Nanobody variants against a bacterial DUF448 domain-containing protein

Target, a bacterial DUF448 domain-containing protein: MPNRSSKAGHIPQRTCVVCRKKSDKRKLMRFVLLDFEIVFDLNCDIKKRGYYVCDDNNCLQKLEKRVKKILRGRS

Starting nanobody, numbered sequentially like the target: QVQLVESGGGLVQAGGSLRLSCAASGSISYAIENGWYRQAPGKQRELVATIGLLGVTKYADSVKGRFTISRDNAKNTVYLQMNSLKPEDTAVYYCRHITYSGRYEYDYWGQGTQVTVSS

Predicted starting complex, target first:
């Protein structure tokens, strides 16, 4: 919500694809899927569908399996 | 801190094979890409092969069909199987380990292992 995001503390929330918890977008690592691989995009420069994951070893260690499941659910 | 230790280099006759290993140790938080690079005398370091988090591999044209990168996550080890070696493959081979920690990208390199291919 670009026009509704005020400096008065409305911080965008995103959901980690592994643990499914909502967090401040700034605490998550954004990635995109390119050529069947994970590509991290921390500067948000890539214009593709973004996914988010916690910067936490518990979530990062499970990321491969979770993304493969997401890819299998797409046609 | 990540420490990379390469092994498997040496002298081999043309047409022979070598298998390079790169063992990672220390405080490994997360590796998103592993790779092998090489540098021949008087040349710039060049990409040989990479393997991404989902296992997608990429190879330099000069090694396609001859070299295979693979990874054993249980051992934190990356391999480069080099077959049909040519004298042009003579170089110091370096492993590379790219990781993120605290939203910063960290780029780790091994010390290198010499591969010499005699004709």
């Amino acid at each position: 919500m670009p026009n509704r995001s005020s400096k008065a503390g409305h911080i965008p929330q995103r959901t980690c694809v592994v643990c499914r918890k909502k967090s401040d977008k700034r605490k998550l690592m954004r990635f995109v899927l390119l050529d069947f691989e994970i590509v991290f995009d921390l500067n948000c420069d890539i214009k593709k569908r973004g996914y988010y994951v916690c910067d936490d070893n518990n979530c990062l260690q499970k990321l491969e399996k979770r993304v493969k499941k997401i890819l299998r659910g797409r046609s | 801190q990540v420490q990379l230790v390469e092994s498997g280099g040496g002298l081999v006759q043309a047409g022979g094979s070598l298998r390079l290993s790169c063992a990672a140790s220390g405080s490994i938080s997360y590796a998103i890409e592993n790779g092998w690079y090489r540098q021949a005398p008087g040349k710039q370091r060049e990409l040989v092969a990479t393997i991404g988090l989902l296992g997608v591999t990429k190879y330099a044209d000069s090694v396609k069909g001859r070299f295979t990168i693979s990874r054993d996550n249980a051992k934190n080890t990356v391999y480069l199987q080099m077959n049909s070696l040519k004298p042009e493959d003579t170089a110091v081979y370096y492993c590379r380990h790219i990781t993120y920690s605290g939203r910063y990208e960290y780029d780790y390199w091994g010390q290198g292992t010499q591969v010499t291919v005699s004709s």

All structures and binding outcomes here are computed, reflecting a model's judgement of the interface rather than any measurement.

With Y30→F + K58→R + Y100→L, the modelled interface improves, and this variant becomes the reference. In CDR1, F30 keeps the tyrosine's contact with target L60 and adds F40. In CDR3, L100 holds target M29 and F40 but gives up L42, while binder R103 gains M29. Binder L53 loses target L63, and position 58 has no steady contact either way. Purely nonpolar side chains may suit this hydrophobic patch, though no change is isolated.

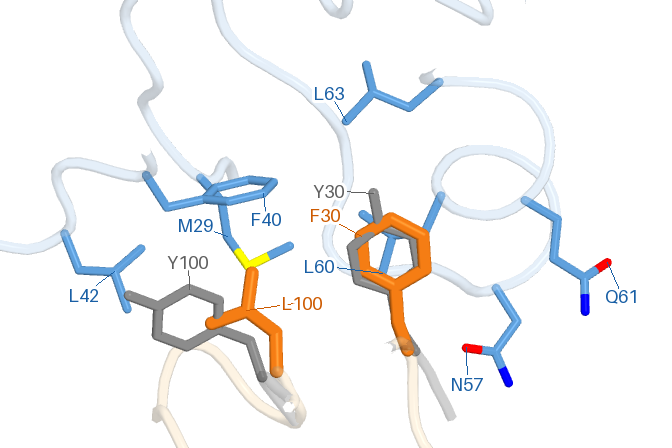
Y30→F and Y100→L near target M29, F40, L42 and L60, with old side chains gray, new ones orange and target residues blue. Here and below, any dashes link polar atoms that lie close in one sampled model; the text counts only contacts that most of the models share.

L53→F + V56→L + G102→D ranks lower than the reference. In CDR2, F53 reaches beyond target I38 to L63 and E64, but L56 loses the valine's packing against target F36. D102 makes a backbone hydrogen bond to target D55 while bringing two negative charges together, a plausible cost.

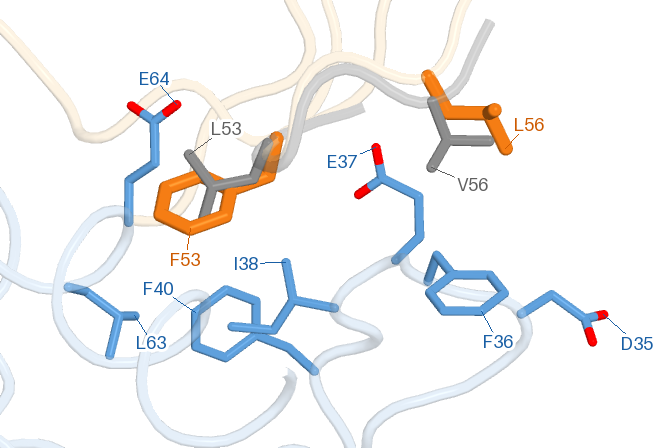
L53→F and V56→L beside target F36, E37, I38, L63 and E64.

G52→N + L54→Y + Y104→E is far less likely to bind, by the model, which cannot place it reliably. In the reference, L54 bonds through its backbone to target E37 and nestles among E37, I38, E64, V67 and K68. Tyrosine may be too large there, although replacing binder G52 or Y104, which only graze the target, could also matter.

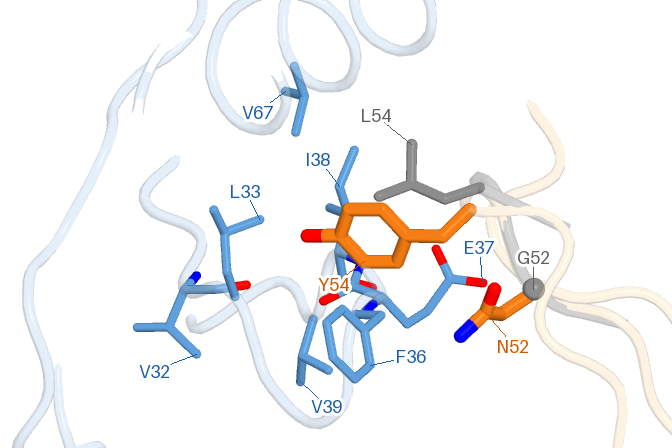
L54→Y and G52→N, overlaid on the reference pose, near target E37, I38 and V67.

For V56→T + L100→F + G102→N, the modelled interface deteriorates. T56 trades packing on target F36 for hydrogen bonds to that residue's backbone and to E37. F100 adds target L42, N102 bonds to D55 through the backbone, and binder R103 loses M29. The contacts, mostly gains, do not readily explain the decline.

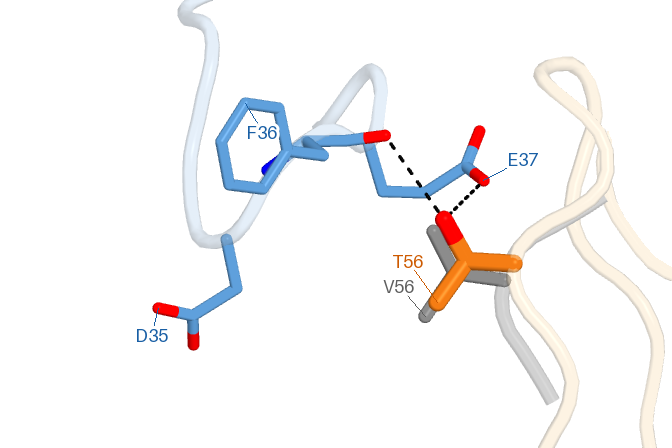
V56→T beside target D35, F36 and E37.

L100→V + G102→N + R103→L ranks about level, so the reference stays. V100 keeps target M29, but both it and binder F30 lose F40. L103 exchanges arginine's hydrogen bond to the target L28 backbone for packing along K27, L28, M29 and D55, and both it and N102 form backbone bonds to D55. These gains may offset the losses, and arginine is evidently replaceable in this combination.

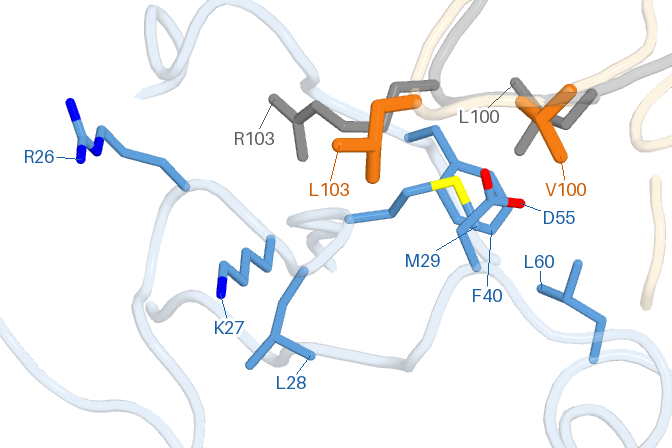
R103→L and L100→V near target K27, L28, M29, F40 and D55.

V56→M + L100→T + R103→I ranks much lower, with no dependable binding pose. The changes disturb both the CDR2 contact with target F36 and E37 and the CDR3 contact around M29. Threonine is close to the previously tolerated valine in shape, so its hydroxyl may be unwelcome at 100, but the other changes are equally suspect.

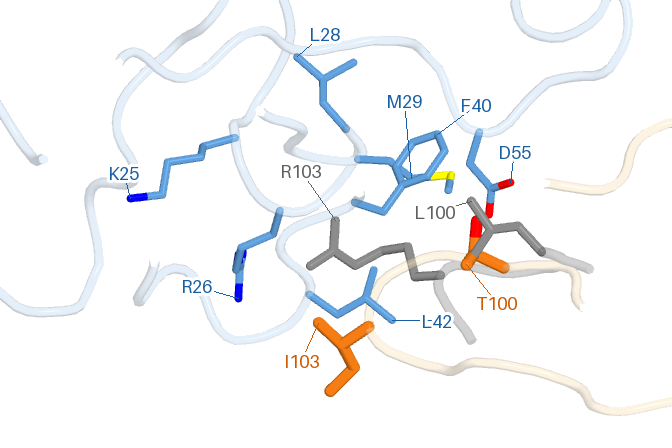
L100→T and R103→I near target L28, M29 and F40.

F30→W + I32→G + L54→F also ranks far worse, and its placement is uncertain. Glycine removes the side chain that rests on target F40, while larger rings replace the residues against L60 and V67. Lost packing and crowding are both possible causes.

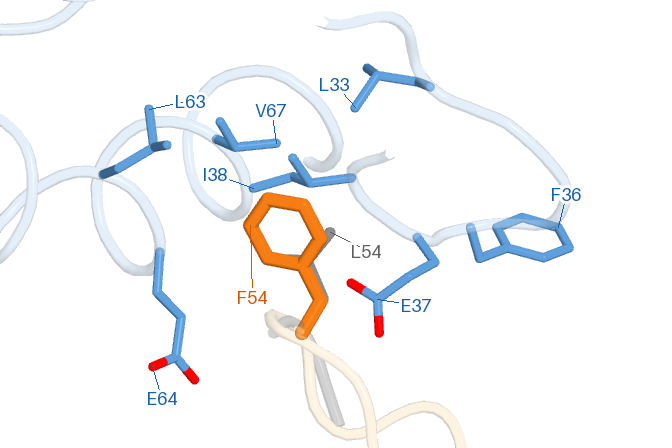
L54→F, overlaid on the reference pose, among target E37, I38, E64 and V67.

The modelled interface deteriorates sharply with L53→Y + S101→H + R103→I. Y53 keeps target E37 and I38, adds L63 and E64, and hydrogen-bonds to the L60 backbone. Position 101 remains without a steady partner. I103 merely brushes target L42, giving up arginine's hold on L28 and M29. Since leucine packs well at 103, isoleucine's branching near the backbone may be a poor fit.

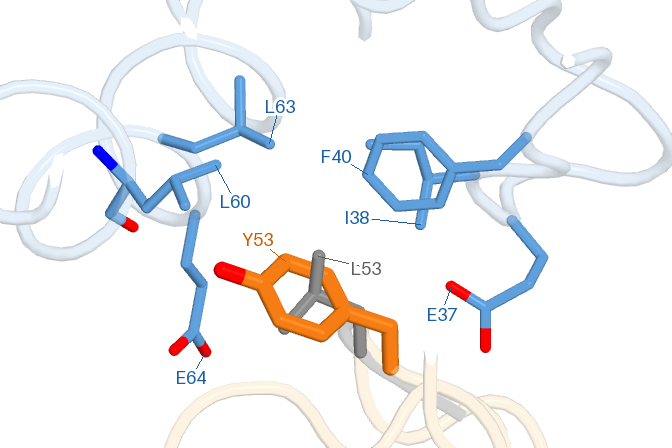
L53→Y near target I38, L60, L63 and E64.

L53→I + V56→T + T57→A ranks higher and is carried forward as the reference. I53 retains the backbone bond to target E37 and the packing on I38, and adds F40 and E64. T56 hydrogen-bonds to the target F36 backbone and still lies against E37, though its backbone bond there drops out. Position 57 has no steady contact before or after. Isoleucine's fit is an appealing explanation, especially as T56 also appears in a lower-ranked variant, but it is not tested alone.

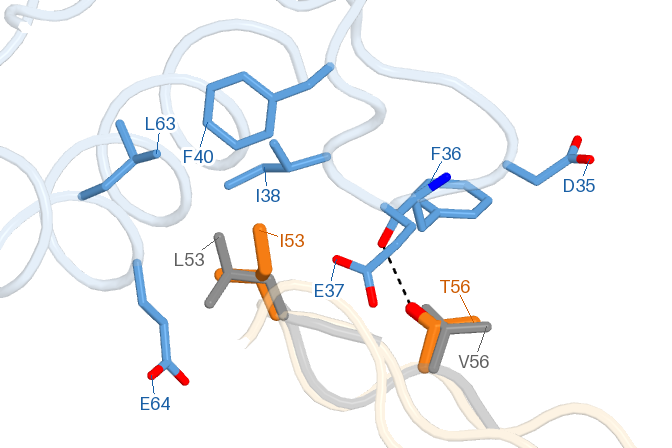
L53→I and V56→T beside target F36, E37, I38, F40 and E64.

By the model, G55→E + L100→N + R103→K is much less likely to bind, and no clear pose emerges. Glutamate puts a negative charge where glycine skims target E37, and asparagine is a polar substitute for the leucine on M29 and F40. Lysine keeps the charge at 103 but may not reproduce arginine's bond to target L28.

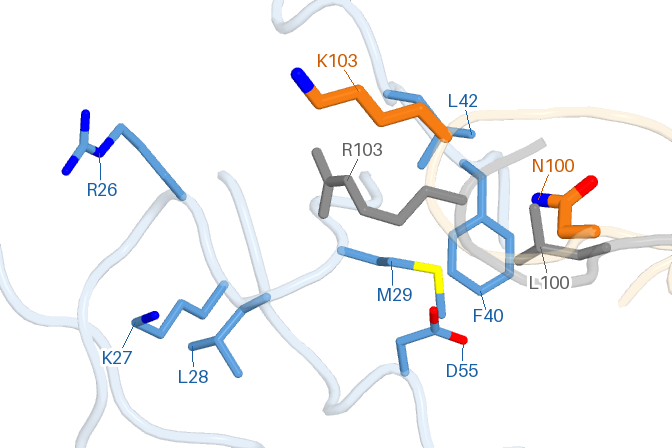
L100→N and R103→K, overlaid on the reference pose, near target L28, M29 and F40.

L54→N + G102→Y + R103→W falls far down the ranking and cannot be positioned with confidence. Asparagine would offer less nonpolar surface to target I38 and V67 than leucine does. The adjacent aromatic rings might also crowd CDR3 near target L28 and D55.

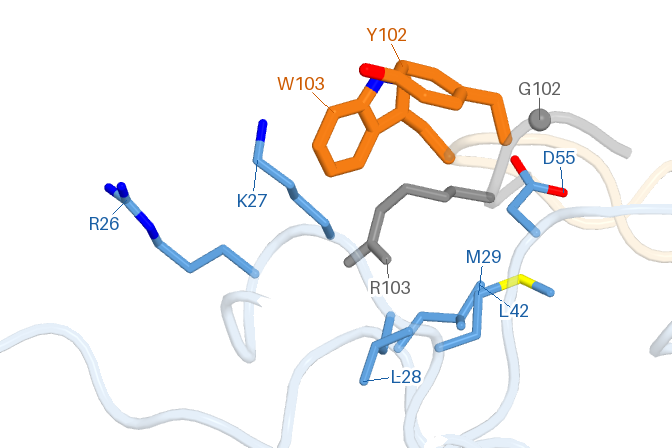
R103→W and G102→Y, overlaid on the reference pose, near target L28, M29 and D55.

F30→V + G52→H + Y104→M ranks much worse, again without a trustworthy pose. Valine has less reach than the ring spanning target F40 and L60, while binder Y104 has only a marginal L42 contact to lose. G52 makes a backbone bond to target E37 in the reference, and a side chain there may obstruct this close approach.

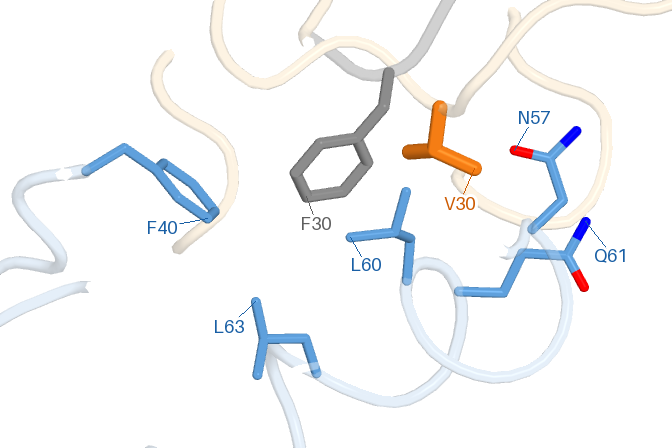
F30→V near target F40, L60 and Q61.

With I53→Y + G55→K + E105→F, the modelled interface deteriorates greatly. Y53 loses target F40 but gains L63 and hydrogen bonds to the backbone of L60, L63 and E64. F105 gains target F40 and L42, whereas K55 only grazes E37 and E64 despite its opposite charge. Binder G52 and T56 both lose contacts with target E37, suggesting that CDR2 shifts at a cost the new contacts do not repay.

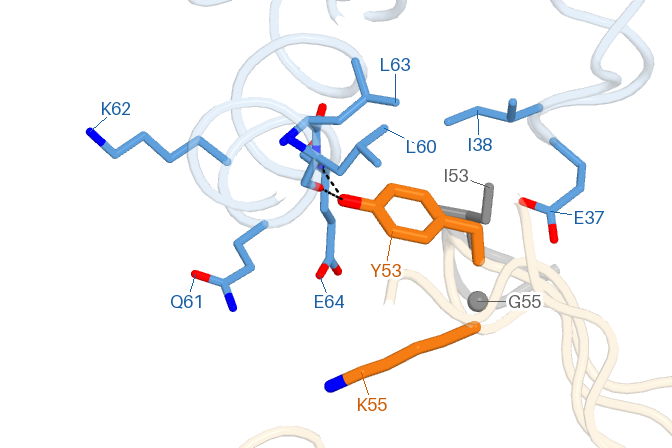
I53→Y and G55→K near target E37, I38, L60, L63 and E64.

I53→Y + L54→D + G102→K ranks far lower and yields no convincing pose. Both aliphatic residues on target I38 are replaced, and D54 would put a negative charge near target E37 and E64. K102 could in principle pair with target D55, but any such benefit is not apparent.

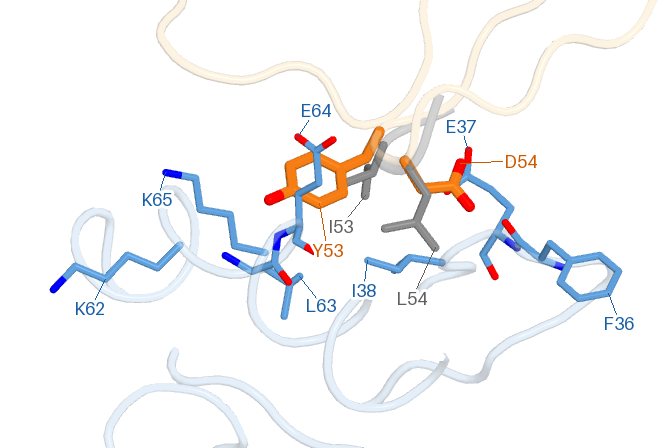
I53→Y and L54→D, overlaid on the reference pose, near target E37, I38 and E64.

The model finds F30→M + G52→Y + G102→W far less likely to bind. M30 keeps target L60 but loses F40, and Y52 packs against E37 in place of glycine's backbone bond. Binder T56 switches its hydrogen bond from target F36 to E37, and R103 loses M29. There are gains too: W102 bonds to target D55 through the backbone, L100 reaches L42, and framework R71 forms a salt bridge with E64. This mixed picture leaves the size of the drop unexplained.

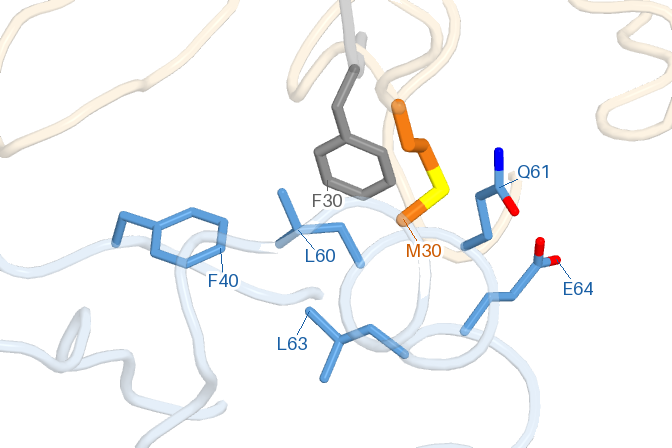
F30→M near target F40, L60 and Q61.

I32→F + G55→N + T56→Q ranks a long way below the reference, its pose unresolved. Every change adds bulk, at 32 against target F40 and at 55 and 56 beside E37. Glutamine may overshoot threonine's short hydrogen bond to the target F36 backbone, and the loop may need glycine's flexibility at 55.

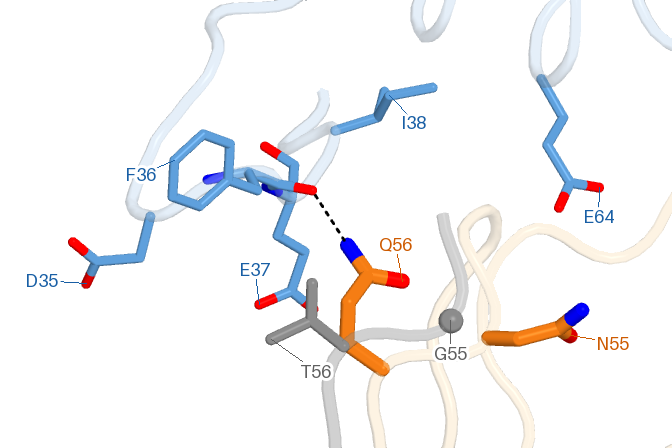
T56→Q and G55→N beside target F36 and E37.

A31→I + N34→S + G102→H ranks better and becomes the reference. Positions 31 and 34 have no steady target contact before or after, and H102, like glycine, only brushes target D55. Elsewhere, binder T56 gains a hydrogen bond to target E37 and R71 a salt bridge to E64, while F30 loses F40 and G52 its backbone bond to E37. The benefit may be indirect, through loop shape, since the changed residues' own contacts do not explain it.

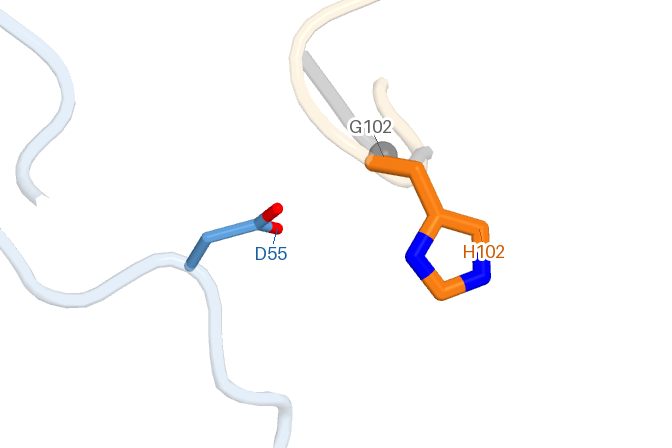
G102→H beside target D55.

Under L54→K + L100→I + H102→N, the modelled interface deteriorates markedly. K54 keeps target E37 and I38 and picks up F36, but abandons the helix residues E64, V67 and K68. Binder I53 also loses target E64, and T56 its bond to the F36 backbone. I100 adds target L42 and N102 a backbone bond to D55, yet these seem not to compensate for CDR2's lost helix contacts.

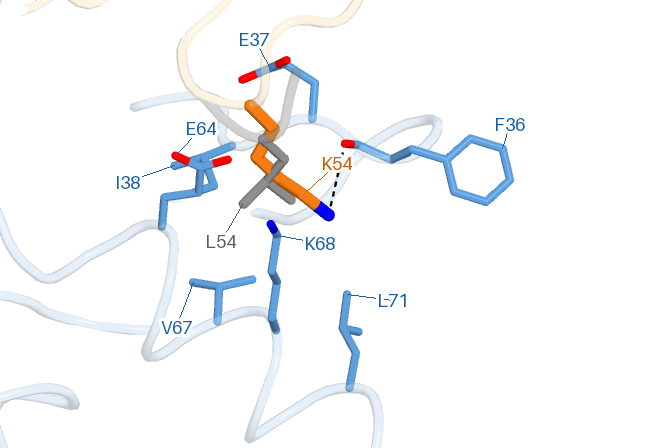
L54→K near target F36, E37, I38, E64, V67 and K68.

F30→I + G52→E + L100→P ranks far worse, with no reliable placement. Isoleucine replaces the ring now lying on target L60 and Q61, and glutamate brings a like charge toward target E37. Proline would restrict the CDR3 backbone while removing the leucine that covers target M29 and F40.

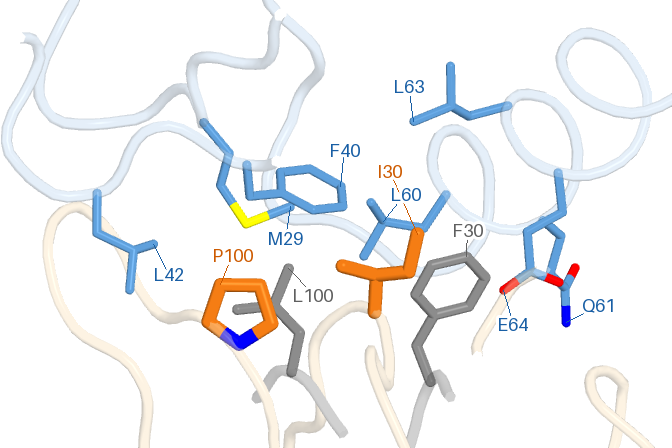
F30→I and L100→P near target M29, F40, L60 and Q61.

The best design overall carries Y30→F + A31→I + N34→S + L53→I + V56→T + T57→A + K58→R + Y100→L + G102→H. It ranks far above the start and has a confidently predicted interface.

Final nanobody: QVQLVESGGGLVQAGGSLRLSCAASGSISFIIESGWYRQAPGKQRELVATIGILGTARYADSVKGRFTISRDNAKNTVYLQMNSLKPEDTAVYYCRHITLSHRYEYDYWGQGTQVTVSS

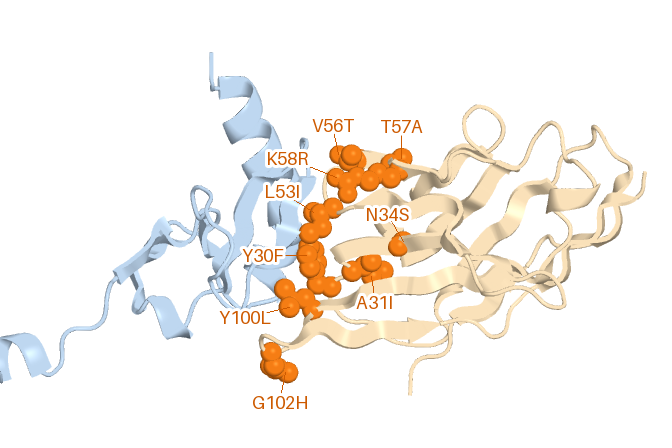
The final complex, with the target pale blue, the binder pale orange and side chains that differ from the start shown as orange spheres.

The predictions favor a binder whose CDR2 makes backbone hydrogen bonds to the target strand at E37 and packs compact aliphatic side chains beside it. Binder I53 covers target I38, F40 and E64, while L54 bridges the strand and the helix at E64, V67 and K68. A small residue suits 56, where threonine bonds to target F36 and E37. Around this core, the final model pairs binder R58 with target D35, and framework R71 and N73 with E64.

The target's hydrophobic surface appears to suit phenylalanine at binder position 30 against L60 and Q61, isoleucine at 32 against F40, and leucine at 100 against M29 and F40. Arginine at 103 bonds to the target backbone at R26 and L28 and rests on M29, although a variant with L103 and V100 ranks comparably.

Because changes always come in groups, the cautions are inferences. The predictions favor keeping G52, G55 and L54, since every variant replacing one of them ranks far lower. They also argue against aromatic rings at 53, longer side chains at 56, polar residues or proline at 100, and acidic residues facing target E37 or D55. Added contacts alone are a poor guide, especially when CDR2 loses its fit between strand and helix.